# Reshaping a nanobody against a Roadblock/LAMTOR2 domain

The target was a Roadblock/LAMTOR2 domain-containing protein from Gammaproteobacteria.

Target sequence: MKSESPLGKVATSLAQKQLEKFGETTKGVTSAVLLTSDGFEVAALKLDKESASKLAAMGSSLAAIGSAIAKEASLKECSRLIVESEQGVVAVMEVPNVSPPMSLAVVANDASILGQLLWAAKNCCLSLEKQLKK

Starting nanobody (VHH), numbered sequentially along the chain: DVQLVESGGGLVQAGGSLRLSCAASGFTFSKYNMYWGRQAPGKGREWVSGIFKDGGYTAYASSVKGRFTISRDNAKNTLYLQMNNLKPEDTALYYCARFGSAGDDDEDYWGQGTQVTVSS

Modelled complex:
């Protein structure tokens, strides 16, 4: 479900532009979503409304599980989650220092270069931090 | 204005090594993430390796991981790429690039590149 964005119109547009740059510069990216910790889609790349909402919900659940596992293992934080398969990868990464708390979920096919994917996703998150920070 | 000037390319035998340098000027080098890319004849640009502004997080394309090492010297405004165990498929124009900063400037800037040719 896509309801009112938790960001203003300008901030949402800037976030969308960052996702588009990320997808254009990173090999193998098939889709992405910027999501809040409660599962709302803020912006999406190459996804229809229903698919983006589903990925946002699943992405927020993964982020929550990652945080819980890190805490149980006596690690202070979960930097990122990576789901690897023969057909590609899913990565979930926190956007630091933004309100509301947000994460980037990315889906990439088997053409992706994991090193580039993670590096570019981190850069996207840092760019979003700067753009969305009060 | 932003300038990125690559050097250190050349002709090398397979199995050899080269060290590329990228001299940066016209901006505060230490505030920007940097990367190396390459373009082989008839192909699009490929990302090779990236490094964060503080030199911490580095990443590599799988095809070069273990053979190439990215580094930077913020005091000298210089980005480096150490390339070991070179292969003919590494032949390309290598360029350094400044990753577009968050917020104000989202455009990447890159240099003219330095040619690396690896013979069999």
């Amino acid at each position: 479900m896509k309801s009112e964005s938790p960001l203003g119109k300008v901030a949402t547009s800037l976030a969308q532009k960052q996702l588009e740059k990320f997808g254009e510069t990173t090999k193998g990216v098939t889709s992405a979503v910027l999501l809040t910790s409660d599962g709302f889609e803020v912006a999406a790349l190459k996804l229809d409304k229903e698919s983006a909402s589903k990925l946002a919900a699943m992405g927020s659940s993964l982020a929550a599980i990652g945080s819980a596992i890190a805490k149980e293992a006596s690690l202070k934080e979960c930097s990122r989650l990576i789901v690897e398969s023969e057909q590609g990868v899913v990565a979930v990464m926190e956007v630091p220092n933004v309100s509301p708390p947000m994460s980037l979920a990315v889906v990439a096919n088997d053409a992706s270069i994991l090193g580039q994917l993670l590096w570019a996703a981190k850069n996207c998150c840092l760019s979003l931090e700067k753009q969305l920070k009060k | 204005d932003v300038q990125l000037v690559e050097s250190g390319g050349g002709l090398v035998q397979a199995g050899g090594s080269l060290r590329l340098s990228c001299a940066a000027s016209g901006f505060t080098f230490s505030k920007y993430n940097m990367y190396w890319g390459r373009q082989a004849p008839g192909k699009g640009r490929e990302w090779v390796s990236g490094i964060f502004k503080d030199g911490g997080y580095t990443a590599y394309a799988s095809s070069v991981k273990g053979r190439f090492t990215i580094s930077r010297d913020n005091a000298k405004n210089t980005l480096y790429l150490q390339m070991n165990n070179l292969k003919p498929e590494d032949t390309a124009l290598y360029y350094c690039a400044r990753f577009g900063s968050a917020g104000d400037d989202d455009e990447d800037y890159w240099g003219q590149g330095t040619q690396v040719t690896v013979s069999s």

Nothing here was measured: every structure and outcome is a computed prediction.

## 1. N33L + M34Y

For binding to the target, N33L + M34Y in the CDR1 loop was predicted to be beneficial, and this design became the incumbent, the one to build on and beat. Binder N33 had hydrogen-bonded to target N123, whereas leucine lay against both N123 and W119, a nonpolar side chain meeting a tryptophan ring. Position 34 only grazed target W119 before and after. Elsewhere, binder Y57 gained contact with target K122, and binder F99 with target T25. This design alone could not apportion credit between the swaps.

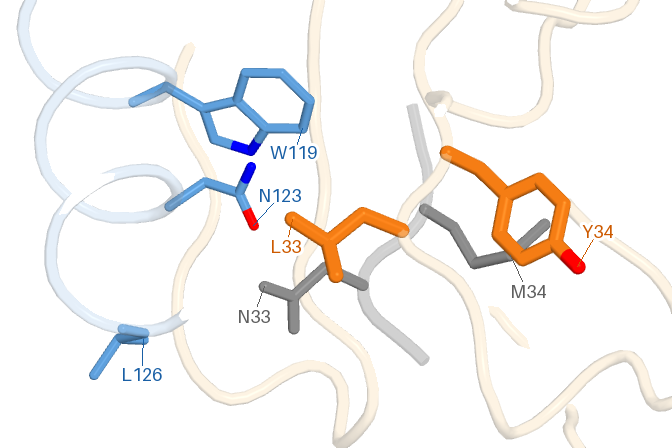
N33L + M34Y beside target W119, N123 and L126, with old side chains in gray, new ones in orange and target residues in blue. The close-ups each come from a single predicted structure, whose polar contacts are dashed; a bond that most other predictions lack is treated as absent in the text.

## 2. Y57K

The Y57K variant's predicted binding was far weaker than the incumbent's. In CDR2, the tyrosine had rested against target W119 and K122, and with lysine there the nanobody could not be placed reliably. Losing an aromatic ring and bringing a positive charge near a target lysine may both have contributed.

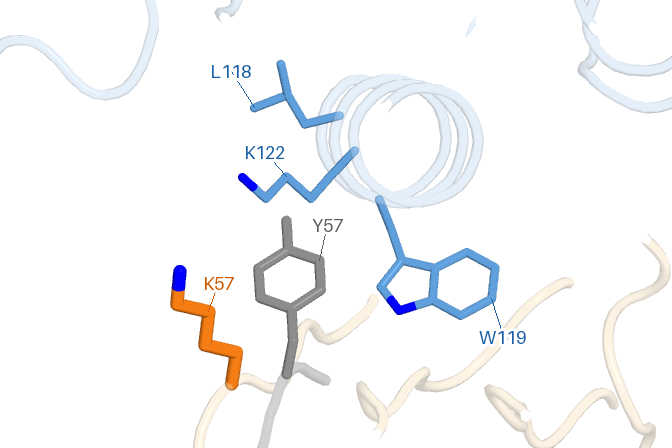
Y57K with target L118, W119 and K122.

## 3. F52W + S101Y

Introducing F52W + S101Y sharply decreased the binder's predicted affinity. F52 in CDR2 had nestled among target W119, K122, N123 and L126, while S101 in CDR3 had no consistent partner. The double variant had no dependable binding mode. Tryptophan may have been too bulky for the phenylalanine's place, but either swap could have caused the loss.

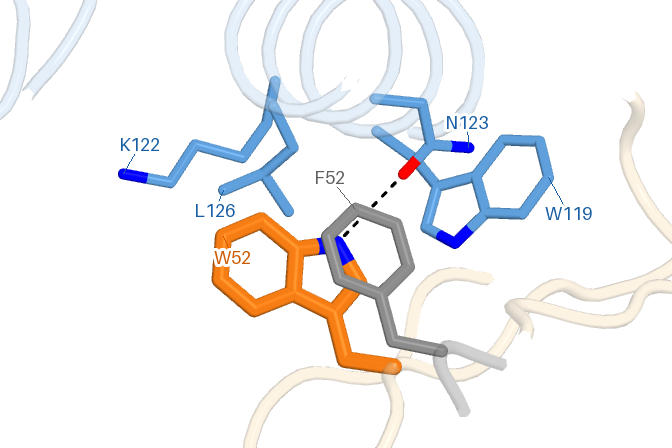
F52W with target W119, K122, N123 and L126.

## 4. A59Y

With A59Y in the binder, computed binding went down steeply. This CDR2 alanine had sat against target G115 and W119. Glycine has no side chain and lets a partner approach closely, so there may have been room for a methyl group but not a tyrosine ring. Crowding remained an inference, since the variant's position on the target was uncertain.

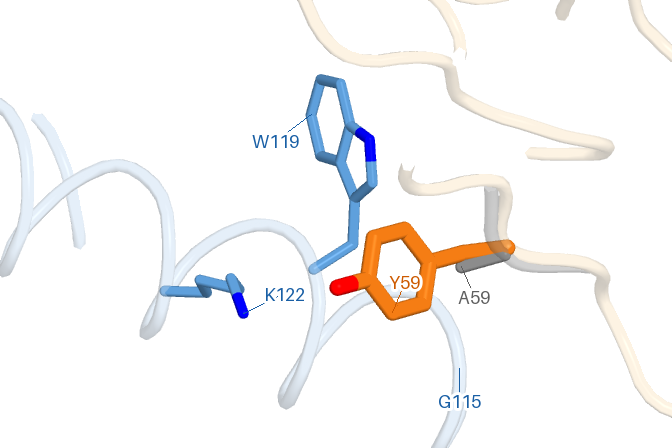
A59Y, laid onto the earlier design's pose, with target G115, W119 and K122.

## 5. F99Y

Binding was modelled for F99Y, which helped, making this design the new incumbent. The CDR3 phenylalanine had touched target K21, T25, W119 and N123. Tyrosine stayed against T25 and W119 and added a hydrogen bond to T25. The contacts with K21 and N123 dropped away, as did the one between binder A59 and target G115. Keeping the ring while giving the threonine a polar partner apparently outweighed those losses.

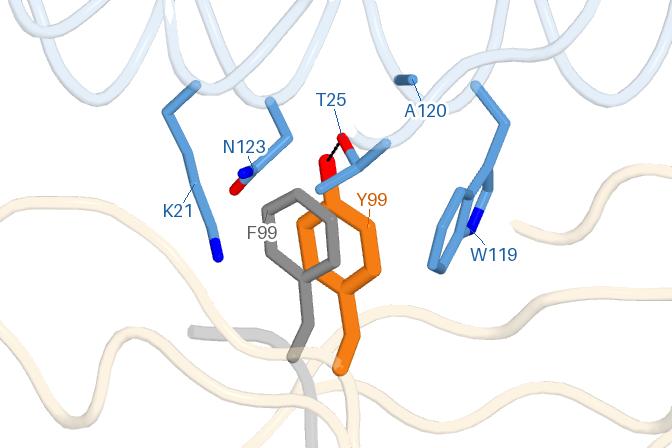
F99Y with target K21, T25, W119, A120 and N123.

## 6. Y99R

For predicted binding, Y99R was highly detrimental. It removed the tyrosine that had bridged target T25 and W119, and no convincing complex emerged. Arginine can donate hydrogen bonds, but its flexible, charged chain was probably a poor substitute for a rigid ring, particularly with target K21 nearby.

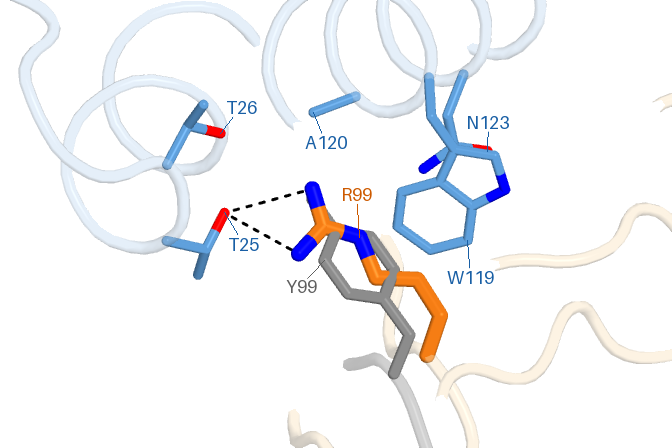
Y99R with target T25, T26, W119, A120 and N123.

## 7. F52Y

The F52Y variant was predicted to bind much more weakly than the incumbent. Phenylalanine's fit against target W119, K122, N123 and L126 gave way to an uncertain docking arrangement. The same added hydroxyl that had helped at binder position 99 may have found neither space nor a hydrogen-bonding partner here. Whether a swap is conservative depends on its surroundings.

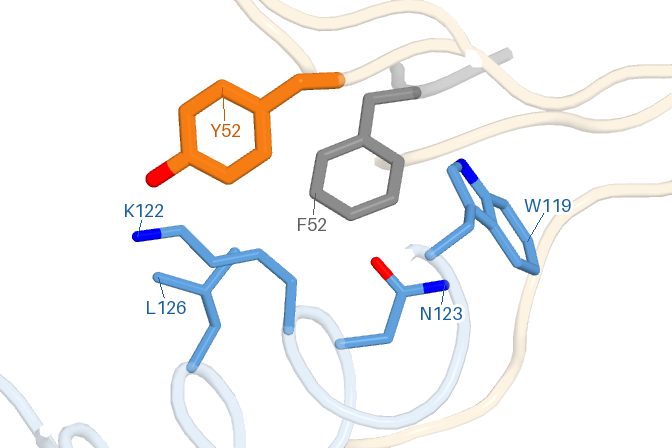
F52Y with target W119, K122, N123 and L126.

## 8. L33T + Y57K

Introducing L33T + Y57K greatly decreased computed affinity. Binder L33 had leaned on target W119 and N123, and binder Y57 on target W119 and K122. With both replaced, the nanobody had no trustworthy placement. Y57K had already been very damaging alone in an earlier background, so this design said little about threonine at position 33.

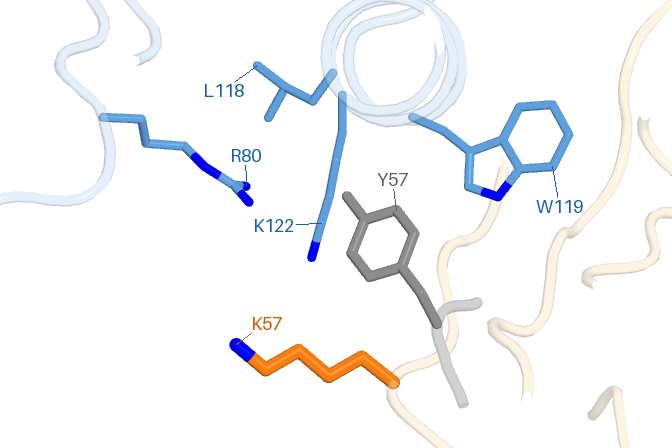
Y57K with target R80, L118, W119 and K122.

## 9. L33N

When L33N was made in the binder, predicted binding went down. The original asparagine recovered its hydrogen bond to target N123 but gave up leucine's packing against W119 and N123. Binder Y99 also lost its hold on target T25, hydrogen bond included, and met target K21 and N123 instead. Because binder Y34 stayed in place, this reversal isolated a benefit of leucine, which may come from both covering the tryptophan and positioning Y99.

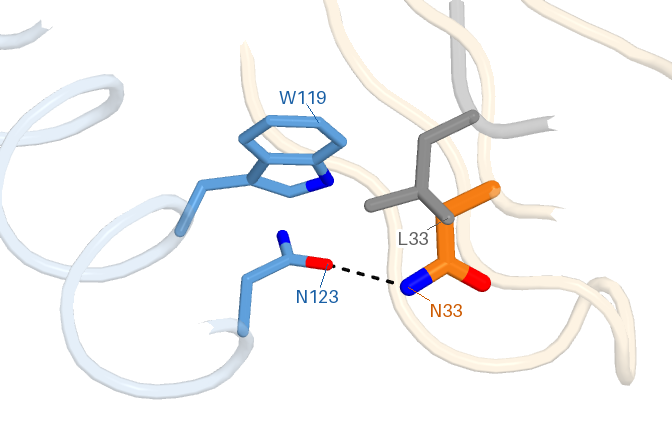
L33N with target W119 and N123.

## 10. G50E

Binding was computed for G50E, which hurt it badly. The CDR2 glycine had only brushed target W119, yet with glutamate there was no credible bound arrangement. A glycine can matter for the space it leaves, and a long, charged side chain may have intruded where the target's tryptophan needed to sit.

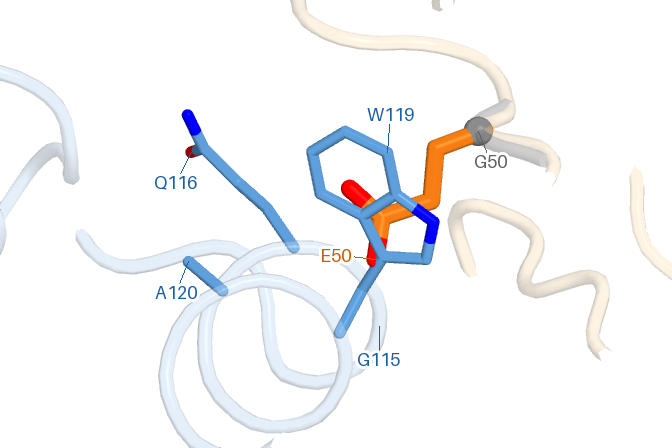
G50E, laid onto the earlier design's pose, with target G115, Q116, W119 and A120.

## 11. Y57D

For binding to the target, Y57D was predicted to be strongly detrimental. Aspartate formed a salt bridge with target K122, replacing the tyrosine's packing against W119 and K122. Binder Y99 also traded packing with target T25 for N123. Both a positive and a negative residue had now fared poorly at position 57, suggesting that the ring's broad surface mattered more than charge pairing.

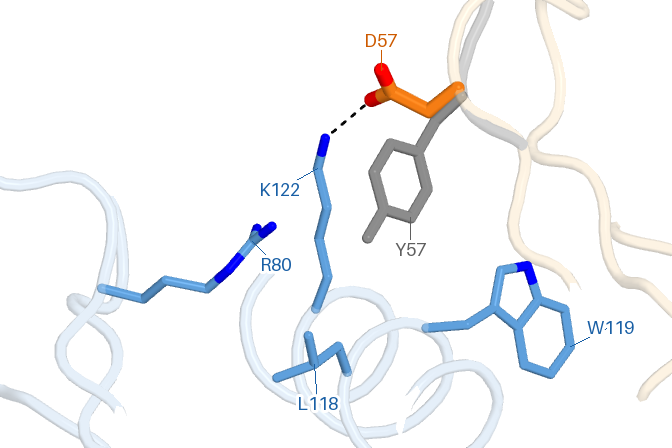
Y57D with target R80, L118, W119 and K122.

## 12. G50L

The G50L variant's modelled binding was far weaker than the incumbent's. Where glycine had made glancing contact with target W119, leucine left the complex poorly defined. Leucine often suits a tryptophan neighbour, so its failure alongside glutamate pointed to a shortage of space at binder position 50.

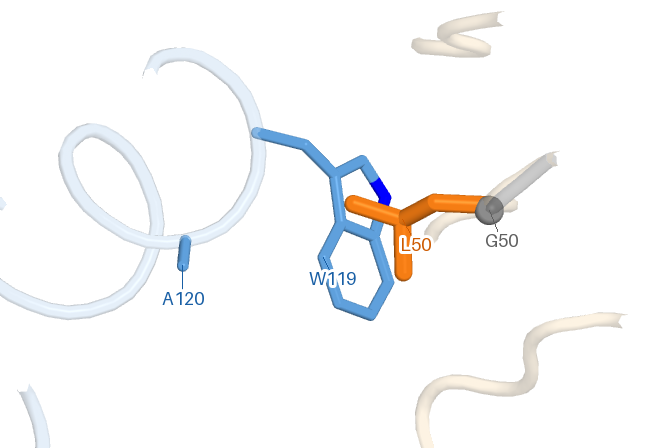
G50L, laid onto the earlier design's pose, with target W119 and A120.

## 13. I51V

Introducing I51V left predicted affinity essentially unchanged, and the incumbent kept its isoleucine. Either residue at this CDR2 position only skimmed target W119, although binder A59 regained contact with target G115 in the variant. Trimming a side chain so marginal to the interface seemingly made little difference.

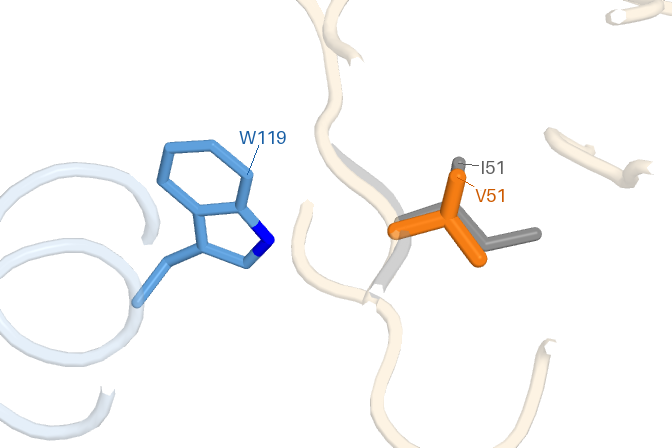
I51V with target W119.

## 14. L33K

With L33K in the binder, expected binding went down. Lysine lay against target N123 and hydrogen-bonded to it, but lacked leucine's contact with target W119. Binder Y99 again lost its packing and hydrogen bond with target T25, picking up N123. As with asparagine, a polar bond from position 33 did not seem to repay those losses.

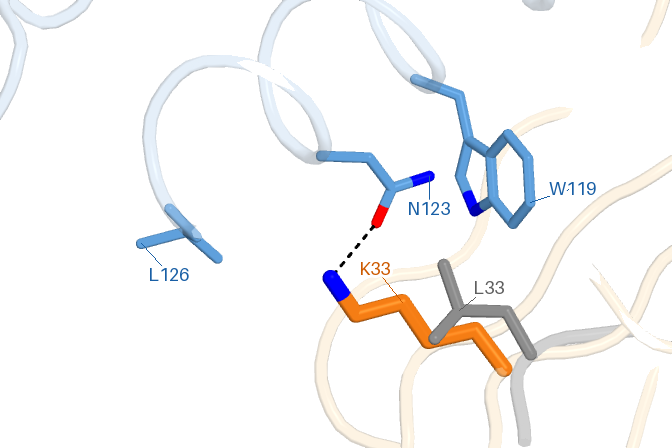
L33K with target W119, N123 and L126.

## 15. Y99L

Binding was predicted for Y99L, which hurt it severely. The tyrosine had touched target W119 and hydrogen-bonded to target T25, while the leucine variant could not be docked with any certainty. Leucine lacks both the flat ring and the hydroxyl, so being hydrophobic was apparently not enough here.

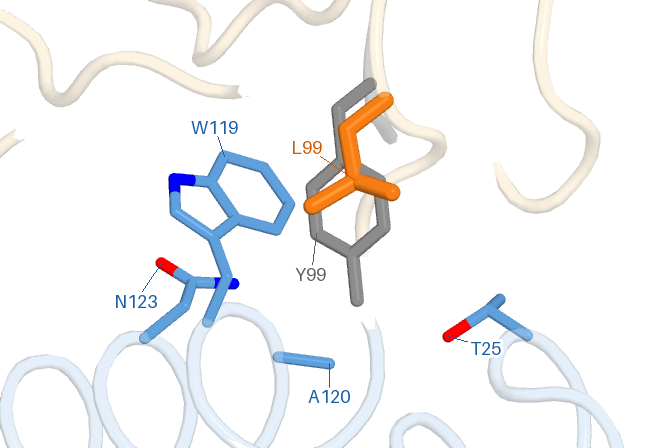
Y99L with target T25, W119, A120 and N123.

## 16. G103A

For modelled binding, G103A was beneficial, and the swap was kept. The CDR3 glycine had made no lasting contact, and alanine only just reached target Q18 and Q131. The clearer changes lay elsewhere: binder D105 gained a salt bridge with target K17, and binder Y99 exchanged packing against target T25 for K21 while retaining its hydrogen bond. Alanine restricts the backbone more than glycine does, so it may have steadied the loop in a useful shape.

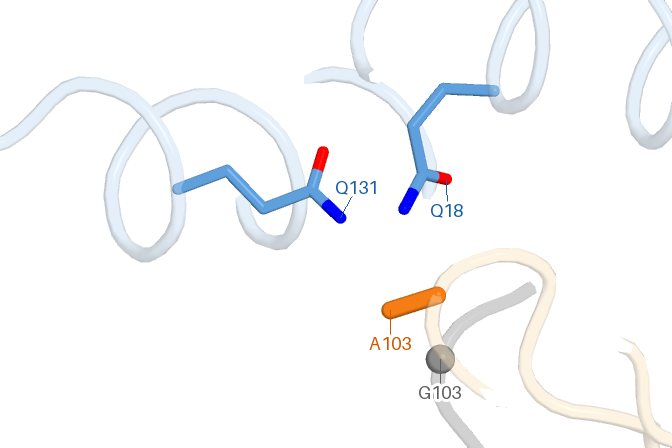
G103A with target Q18 and Q131.

## The final design

The best design carried N33L + M34Y + F99Y + G103A. It was predicted to bind far better than the starting nanobody, with a confidently modelled interface.

Final sequence: DVQLVESGGGLVQAGGSLRLSCAASGFTFSKYLYYWGRQAPGKGREWVSGIFKDGGYTAYASSVKGRFTISRDNAKNTLYLQMNNLKPEDTALYYCARYGSAADDDEDYWGQGTQVTVSS

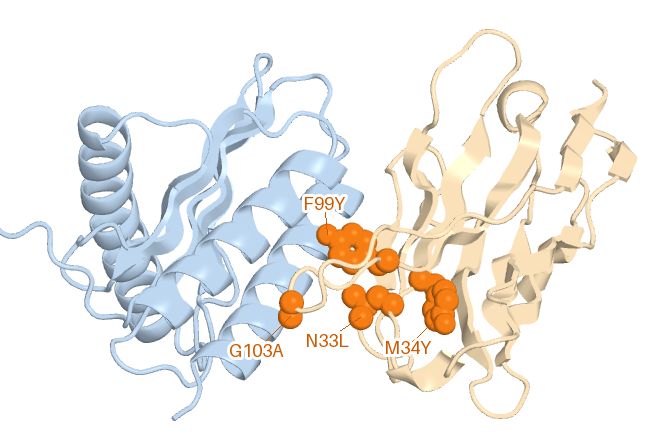
The whole final complex, with the target in pale blue, the binder in pale orange and side chains that differ from the start as orange spheres.

## What this target wants from a binder

The predictions favor a close-fitting, largely aromatic surround for W119, which sits on a target helix. In the final model, binder L33, Y35, W47, F52, A59 and Y99 all met this tryptophan, and the framework residue W47 also covered target I113, G115 and Q116. Y35 and W47 were never swapped, so their importance rests on contacts alone.

Among the binder residues tried, the predictions favor leucine at 33 over asparagine or lysine, phenylalanine at 52 over tyrosine, and tyrosine at 57 to lie against target K122. Position 99 did best with tyrosine, which offers a ring to target W119 and a hydrogen bond to target T25. The separate effect of binder Y34 is unknown.

Further along CDR3, they favor alanine over glycine at 103. In that loop's final arrangement, binder A102 rested against target Q18 and K21, the backbone of binder D106 hydrogen-bonded to K21, and binder D105 and D108 formed salt bridges with target K17 and K21, respectively. Acidic side chains appear to suit this lysine-bearing patch, though none was swapped. Binder K53 remained close to the like-charged target K130, an untested possible weakness.

The predictions argue against adding bulk at binder G50 or A59, putting a charge at 57 or 99, and trading packing around target W119 for an isolated hydrogen bond or salt bridge. They favor polar contacts that are added while that packing is preserved.